Reading a nanobody interface on Cmr5

The surface this nanobody covers is mostly helical, formed by a stretch near the start of the target chain and another near its end. It mixes aromatic side chains and small alanines with charged and polar residues. The target is Cmr5, a CRISPR type III-B/RAMP module-associated protein from Chloroflexota, and the sequence shown may be one domain of it. All structures and binding effects described here are computed, and none is measured.

Target sequence: MSTRQTQEQERAAQAWKDVRDDVKGKKEFASEYKALAASAPADIQTNGLGQTLAFWLSKGKGEHKTLYRHLSTWVVQKMGQGDDLLRWITQTDSTRYRQATVESLAFLGWLKRFAQAEL

Starting nanobody: EVQLVESGGGLVQPGGSLRLSCAASGRTSSTVAMGWYRQAPGKGRELVAGIVTVNGSTGYADSVKGRFTISRDNAKNTLYLQMNSLRPEDTAVYYCAFYSLVPPGSDFDLERYWGQGTLVTVSS

Structure prediction before any mutation:
Amino acid sequence: MSTRQTQEQERAAQAWKDVRDDVKGKKEFASEYKALAASAPADIQTNGLGQTLAFWLSKGKGEHKTLYRHLSTWVVQKMGQGDDLLRWITQTDSTRYRQATVESLAFLGWLKRFAQAEL
Amino acid sequence: EVQLVESGGGLVQPGGSLRLSCAASGRTSSTVAMGWYRQAPGKGRELVAGIVTVNGSTGYADSVKGRFTISRDNAKNTLYLQMNSLRPEDTAVYYCAFYSLVPPGSDFDLERYWGQGTLVTVSS
Repeated sequence: MSTRQTQEQERAAQAWKDVRDDVKGKKEFASEYKALAASAPADIQTNGLGQTLAFWLSKGKGEHKTLYRHLSTWVVQKMGQGDDLLRWITQTDSTRYRQATVESLAFLGWLKRFAQAEL
Repeated sequence: EVQLVESGGGLVQPGGSLRLSCAASGRTSSTVAMGWYRQAPGKGRELVAGIVTVNGSTGYADSVKGRFTISRDNAKNTLYLQMNSLRPEDTAVYYCAFYSLVPPGSDFDLERYWGQGTLVTVSS
């Protein structure tokens, strides 16, 4: 698709902004966010998007909440309704659930790359 | 494929101002983020200010908020850092950096380009 480069540019720009604004410079928090971002794609691939998101919210820790907010805000903006990713995907069909998973993995790839580069 | 040249550094007294410039050449159409970093002697390189290309959103390290302003001139392909109310702790080599997407075969790689740096010294 002629817009594939534009889509990746938008993902990368937002991911850099998220790391820059919400994580960078926060010592222990940044290290924990970096570690969580590094494991998140595999966790989603192993356990599924919904289970992974529910687990993050159940932990209640700052880095889990922050990563959830980064992912939820992005994916809902790109393809969902309302303001919360877990709520939306529990009410959607399997096709949109799979698309949300693909988008989540693509965006998390950029969050991971920028966390490694900046944190 | 992107070359960056910083300028505008120098010696300035506390409370003074400097404006840094970063002239970019080469293929910049896939640049997604630009920033100014600084490195004081014996320390790591830290991000001071950044701007994203998609919507122009800016962000700043807490140590420089309210004193530094990042901006760009798309027509001249130049990134700026206006530094006001300078303090001795702002003394560092300042580098601009561009993050660009470079398409390898089927995926995009992230490339980070650095300039050579420009020295800012804030001293009486």

Residues are numbered sequentially along each chain, without an antibody numbering scheme. Each round mutates the template, meaning the best design so far, and is judged against it. Mutations always belong to the binder.

What happens with G50R in CDR2, where the glycine's backbone hydrogen bonds to target R20? The result is a large predicted loss, and the variant has no reliable modelled pose. A long, positive side chain beside the target's arginine could cause both crowding and repulsion.

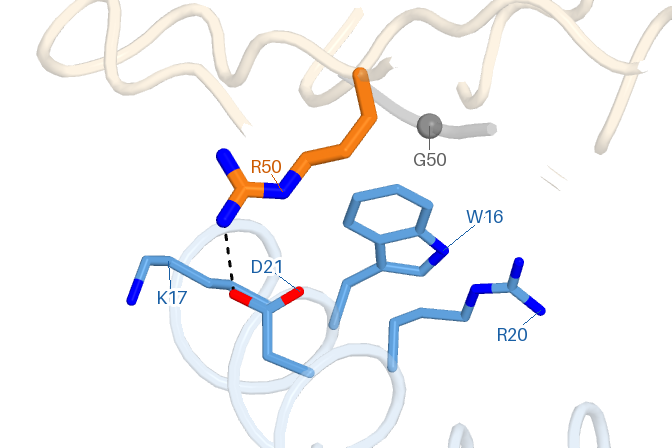
G50R is shown with target W16, K17, R20 and D21; in close-ups the old side chain is gray, the new one orange and the target's residues blue. Here and below, any dashes link polar atoms that lie close in one sampled model; some don't hold up in repeat predictions, and the text doesn't count them.

How does the pair S30E and T58F fare, given that S30 in CDR1 only grazes target Q5 and Q9, and T58 in CDR2 only grazes target R20? It makes a much poorer predicted binder, with no dependable placement on the target. Both side chains grow, but the damage cannot be assigned to either one.

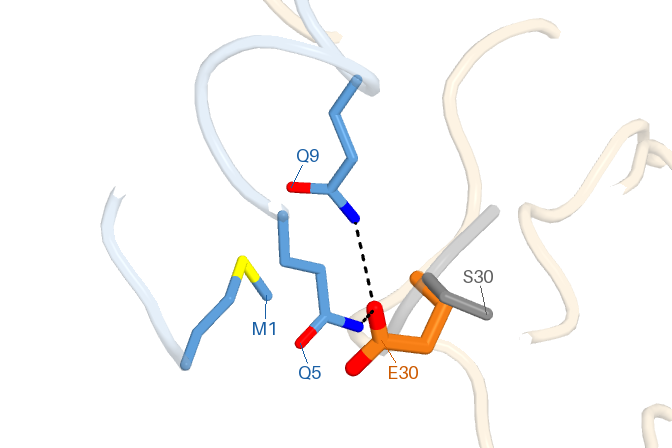
S30E is shown with target M1, Q5 and Q9.

What about S30K alone, at the same serine beside target Q5 and Q9? This is predicted to be strongly deleterious, and the binding arrangement becomes uncertain. The serine's faint contacts do not explain the loss. Perhaps the loop needs a small residue here, which would also fit the glutamate variant.

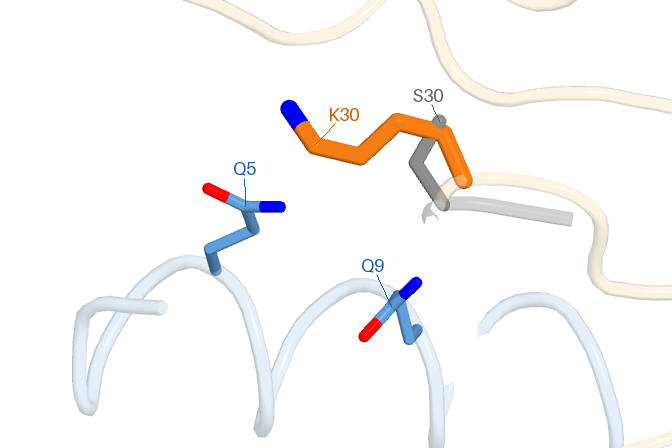
S30K is shown with target Q5 and Q9.

What does G59L do in CDR2, where the glycine makes only slight contact with target R20 and D21? It brings a large predicted loss and leaves no trustworthy pose. Leucine may need space that is unavailable, or the backbone may rely on glycine's flexibility.

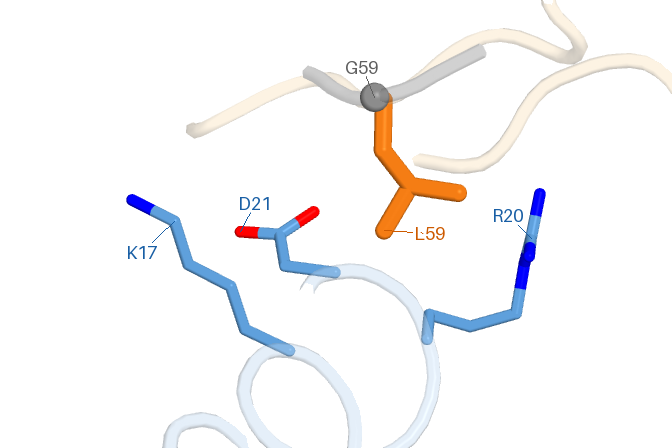
G59L is shown with target K17, R20 and D21.

Binder L110 in CDR3 rests against target W110 and F114, so what follows from L110D? The variant is a far poorer predicted binder, and its position on the target is unresolved. Leucine offers a greasy surface to these aromatic rings. Aspartate probably removes that packing and puts a charge where shedding water is costly.

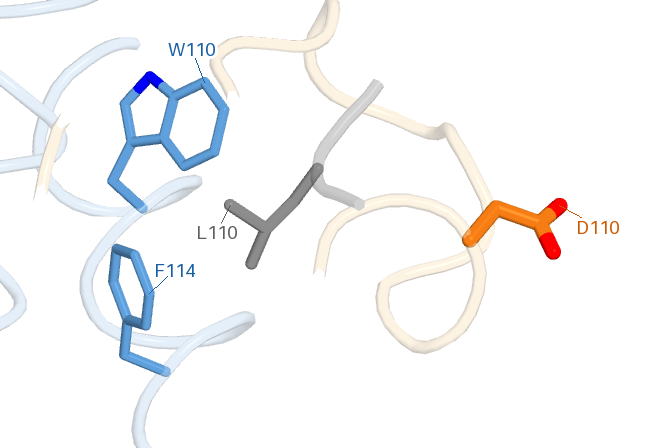
L110D, laid onto the earlier design's pose, is shown with target W110 and F114.

How does G59D compare, placing an acid at the glycine that skirts target R20 and D21? The predicted loss is large, again without a convincing complex. Aspartate could in principle pair with the arginine, but it could also repel D21. Since leucine fares badly too, the simpler inference is that losing glycine is the problem.

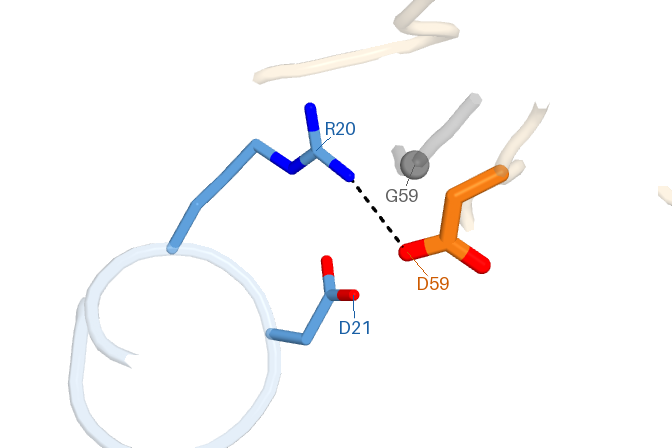
G59D is shown with target R20 and D21.

What is the effect of G50Q, an uncharged replacement for the glycine whose backbone bonds to target R20? It is predicted to be highly deleterious, and no firm pose emerges. Charge repulsion therefore cannot account for both results at this position. More likely, a long side chain disrupts the close approach of the backbone to R20.

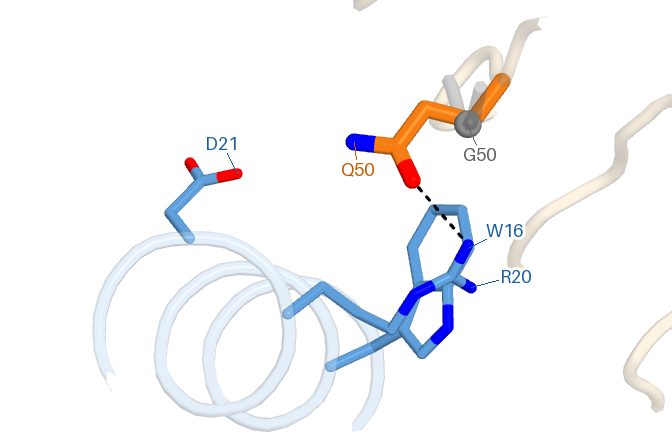
G50Q is shown with target W16, R20 and D21.

What comes of L101I in CDR3, where leucine lies against target E8, Q9 and W110? The variant is a better predicted binder and becomes the template. Isoleucine keeps the same partners, while binder Y99 gains packing on target A117 and binder R112 gains a hydrogen bond to the backbone of A117. Branching closer to the backbone may settle the loop in a way that helps its other residues reach the target.

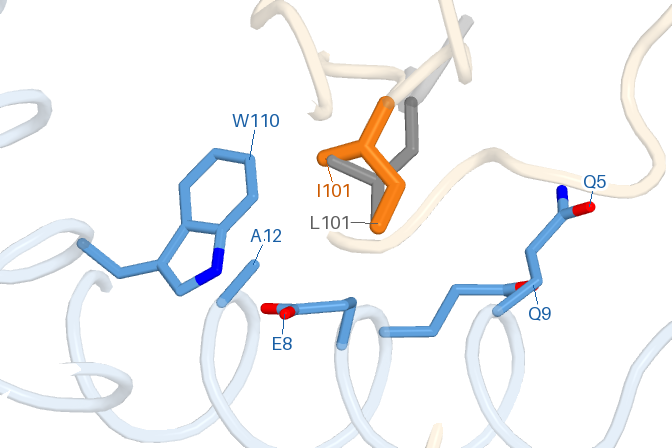
L101I is shown with target Q5, E8, Q9, A12 and W110.

Does D107E matter, lengthening a CDR3 acid that just brushes target R4? It is predicted to be neutral, so the template keeps aspartate. Glutamate also makes only glancing contact with R4, suggesting that the extra reach adds nothing useful.

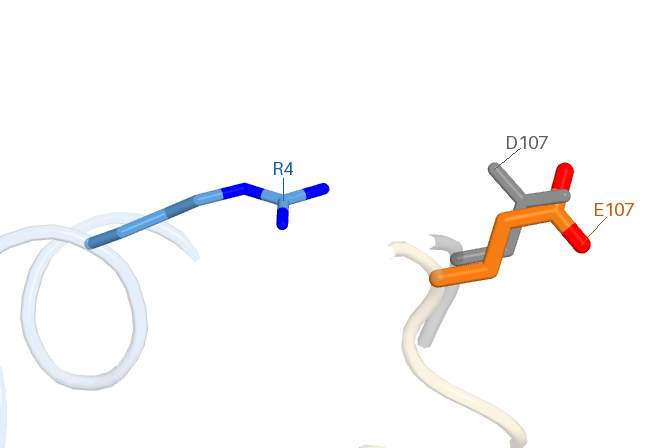
D107E is shown with target R4.

How does V32M turn out in CDR1, where valine sits against target Q9, A12 and A13? It gives a large predicted loss. Methionine keeps A12 and A13, gives up Q9 and reaches target F114. Elsewhere, binder S30 gains a backbone hydrogen bond to target Q9, binder I101 packs against target A12, and binder R112 forms a salt bridge with target E118. However, binder V54 loses target A13, and binder Y99 loses its packing on target A117 and E118. The longer side chain seems to shift the fit, and the new contacts do not compensate.

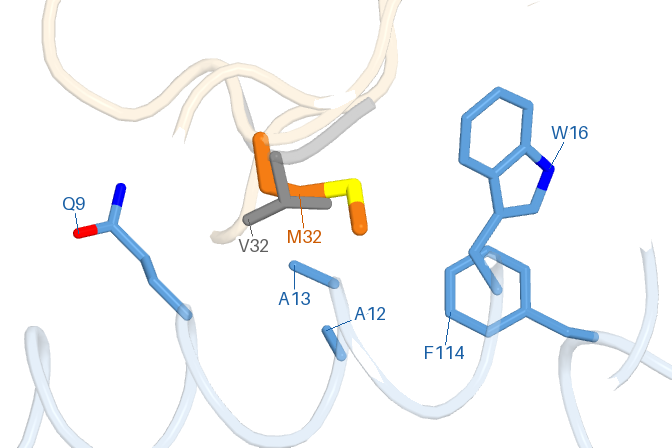
V32M is shown with target Q9, A12, A13, W16 and F114.

What does Y99M do to CDR3, where tyrosine packs against target W16, F114, A117 and E118 and hydrogen bonds to E118? The variant is a much poorer predicted binder and cannot be placed with any certainty. Methionine is hydrophobic but lacks both the flat ring and the hydroxyl. Either or both may be needed at a site that bridges the two target stretches.

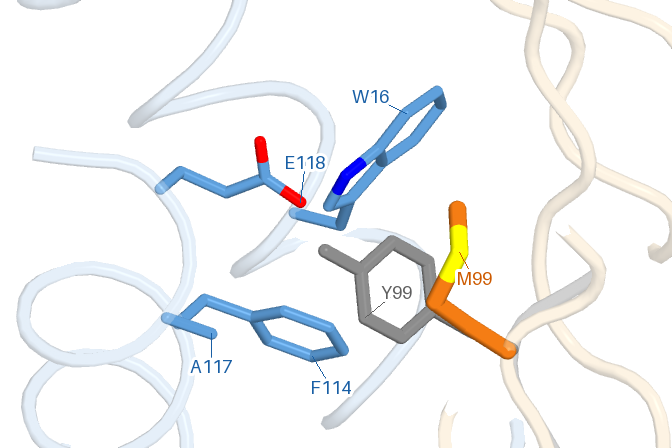
Y99M is shown with target W16, F114, A117 and E118.

What happens when M34K and S57D arrive together, with M34 in CDR1 scarcely meeting target W16, and S57 in CDR2 packing on target K17 and hydrogen bonding to R20? The pair is predicted to be beneficial, and both mutations join L101I in the template. K34 remains marginal to W16. D57 keeps the K17 packing and makes a salt bridge and a backbone hydrogen bond with R20, although it lies near the like charge of target D21. Binder V52 and V54 lose their packing on target A13. The salt bridge is a plausible source of the gain, but neither mutation is tested alone.

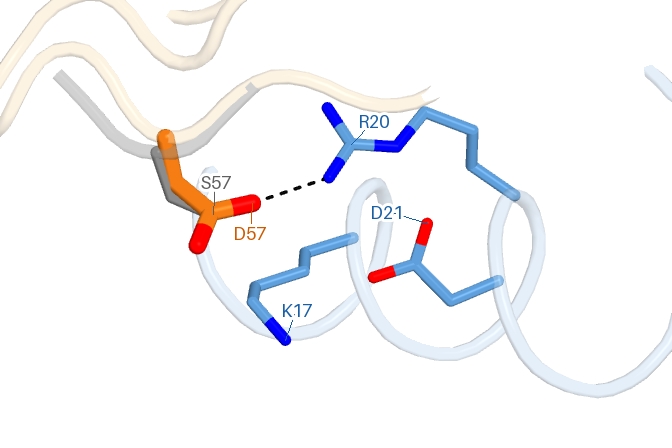
S57D is shown with target K17, R20 and D21.

How do S29Y and G59W fare together, replacing a CDR1 serine whose backbone bonds to target Q9 and the glycine at the fringe of target R20 and D21? They produce a large predicted loss, with no credible pose. The earlier results at position 59 make tryptophan a likely culprit, so little can be concluded about S29Y itself.

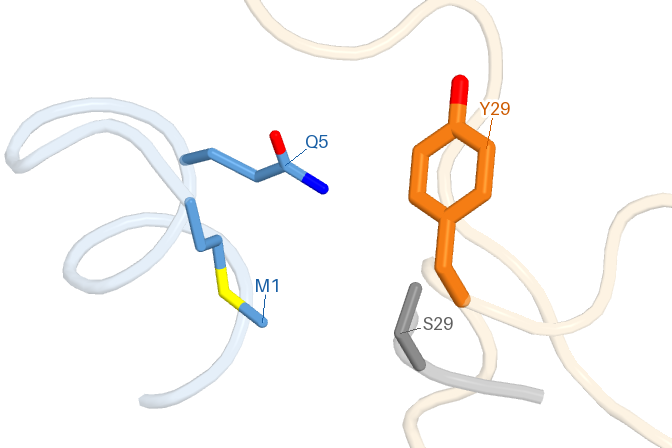
S29Y is shown with target M1 and Q5.

And what of G59Y by itself, at that same light contact with target R20 and D21? It too is predicted to be strongly deleterious, leaving the complex poorly defined. Aliphatic, acidic and aromatic replacements all fare badly here, which points to a need for glycine's small size or backbone freedom.

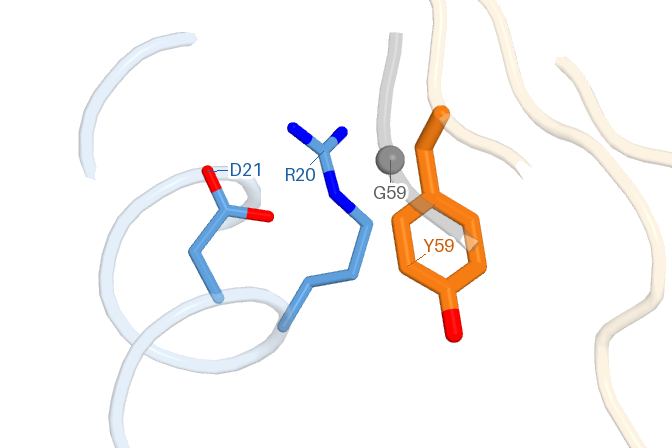
G59Y is shown with target R20 and D21.

What is the effect of P104V, at a CDR3 proline with no lasting contact with the target? It yields a predicted gain and is carried into the template. Valine makes no stable contact either. Binder D109 gains a salt bridge with target R113, while binder D107 comes near the like charge of target E8 and binder S29 loses its backbone bond to target Q9. The benefit is presumably indirect: removing proline's ring constraint may let the loop lie differently.

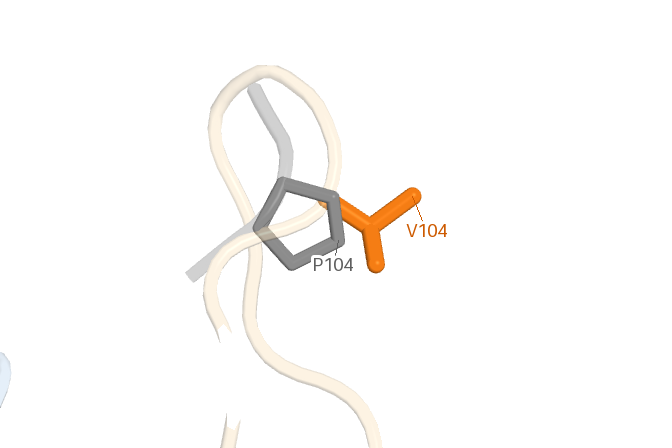
P104V is shown, with no target residue close enough to be drawn.

What does D107N change, now that the aspartate forms a salt bridge with target R4 and sits close to target E8? Predicted binding stays about the same, and the template is retained. Asparagine hydrogen bonds to R4 instead. Giving up an attraction and a repulsion together may roughly cancel out.

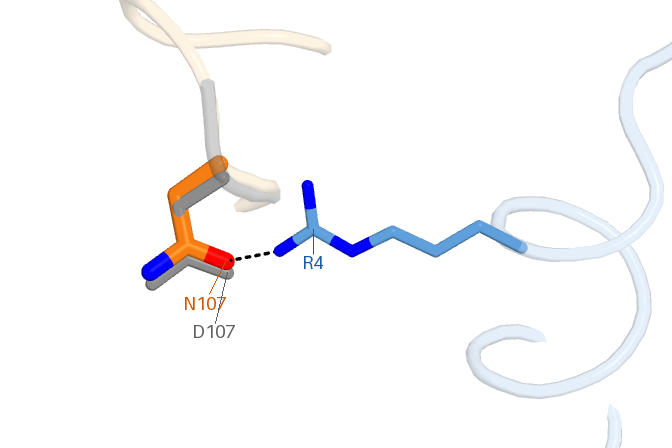
D107N is shown with target R4.

The best design overall carries M34K, S57D, L101I and P104V. It is a far better predicted binder than the starting nanobody, and its interface is modelled with confidence.

Final nanobody: EVQLVESGGGLVQPGGSLRLSCAASGRTSSTVAKGWYRQAPGKGRELVAGIVTVNGDTGYADSVKGRFTISRDNAKNTLYLQMNSLRPEDTAVYYCAFYSIVPVGSDFDLERYWGQGTLVTVSS

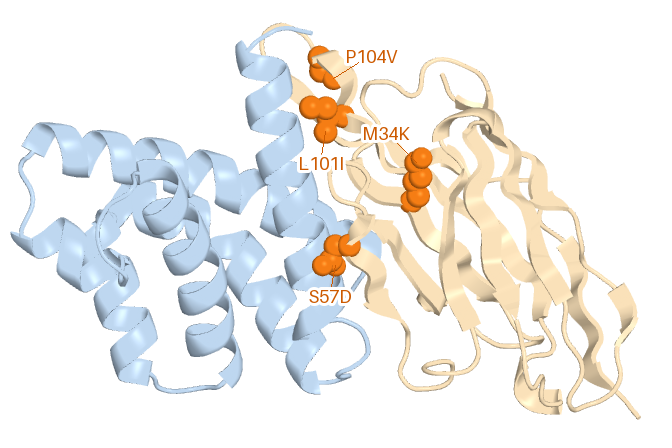
The whole final complex is shown with the target in pale blue, the binder in pale orange and the side chains that differ from the start as orange spheres.

On this target, the predictions favor hydrophobic packing against W16, W110 and F114, bordered by polar partners. In the binder, that means tyrosine at 99 to span target W16 and F114 and bond to E118, leucine at 110 against the aromatic rings, and isoleucine at 101 against target E8, Q9 and W110. Compact valine at 32 suits the surface around target A12 and A13. Binder F108, covering target R4, Q5, E8 and W110, and the framework residues Y37 and L47 also contribute contacts, though they are untested.

Around target R20, the predictions favor glycine at binder positions 50 and 59, and aspartate at 57, which is supported only in combination with K34. Binder D109 pairs with target R113 once valine replaces proline at 104, while position 107 accepts aspartate, glutamate or asparagine. The changes to avoid are added bulk at the two glycines, long side chains at 30 or 32, an acid at 110 and loss of the tyrosine at 99.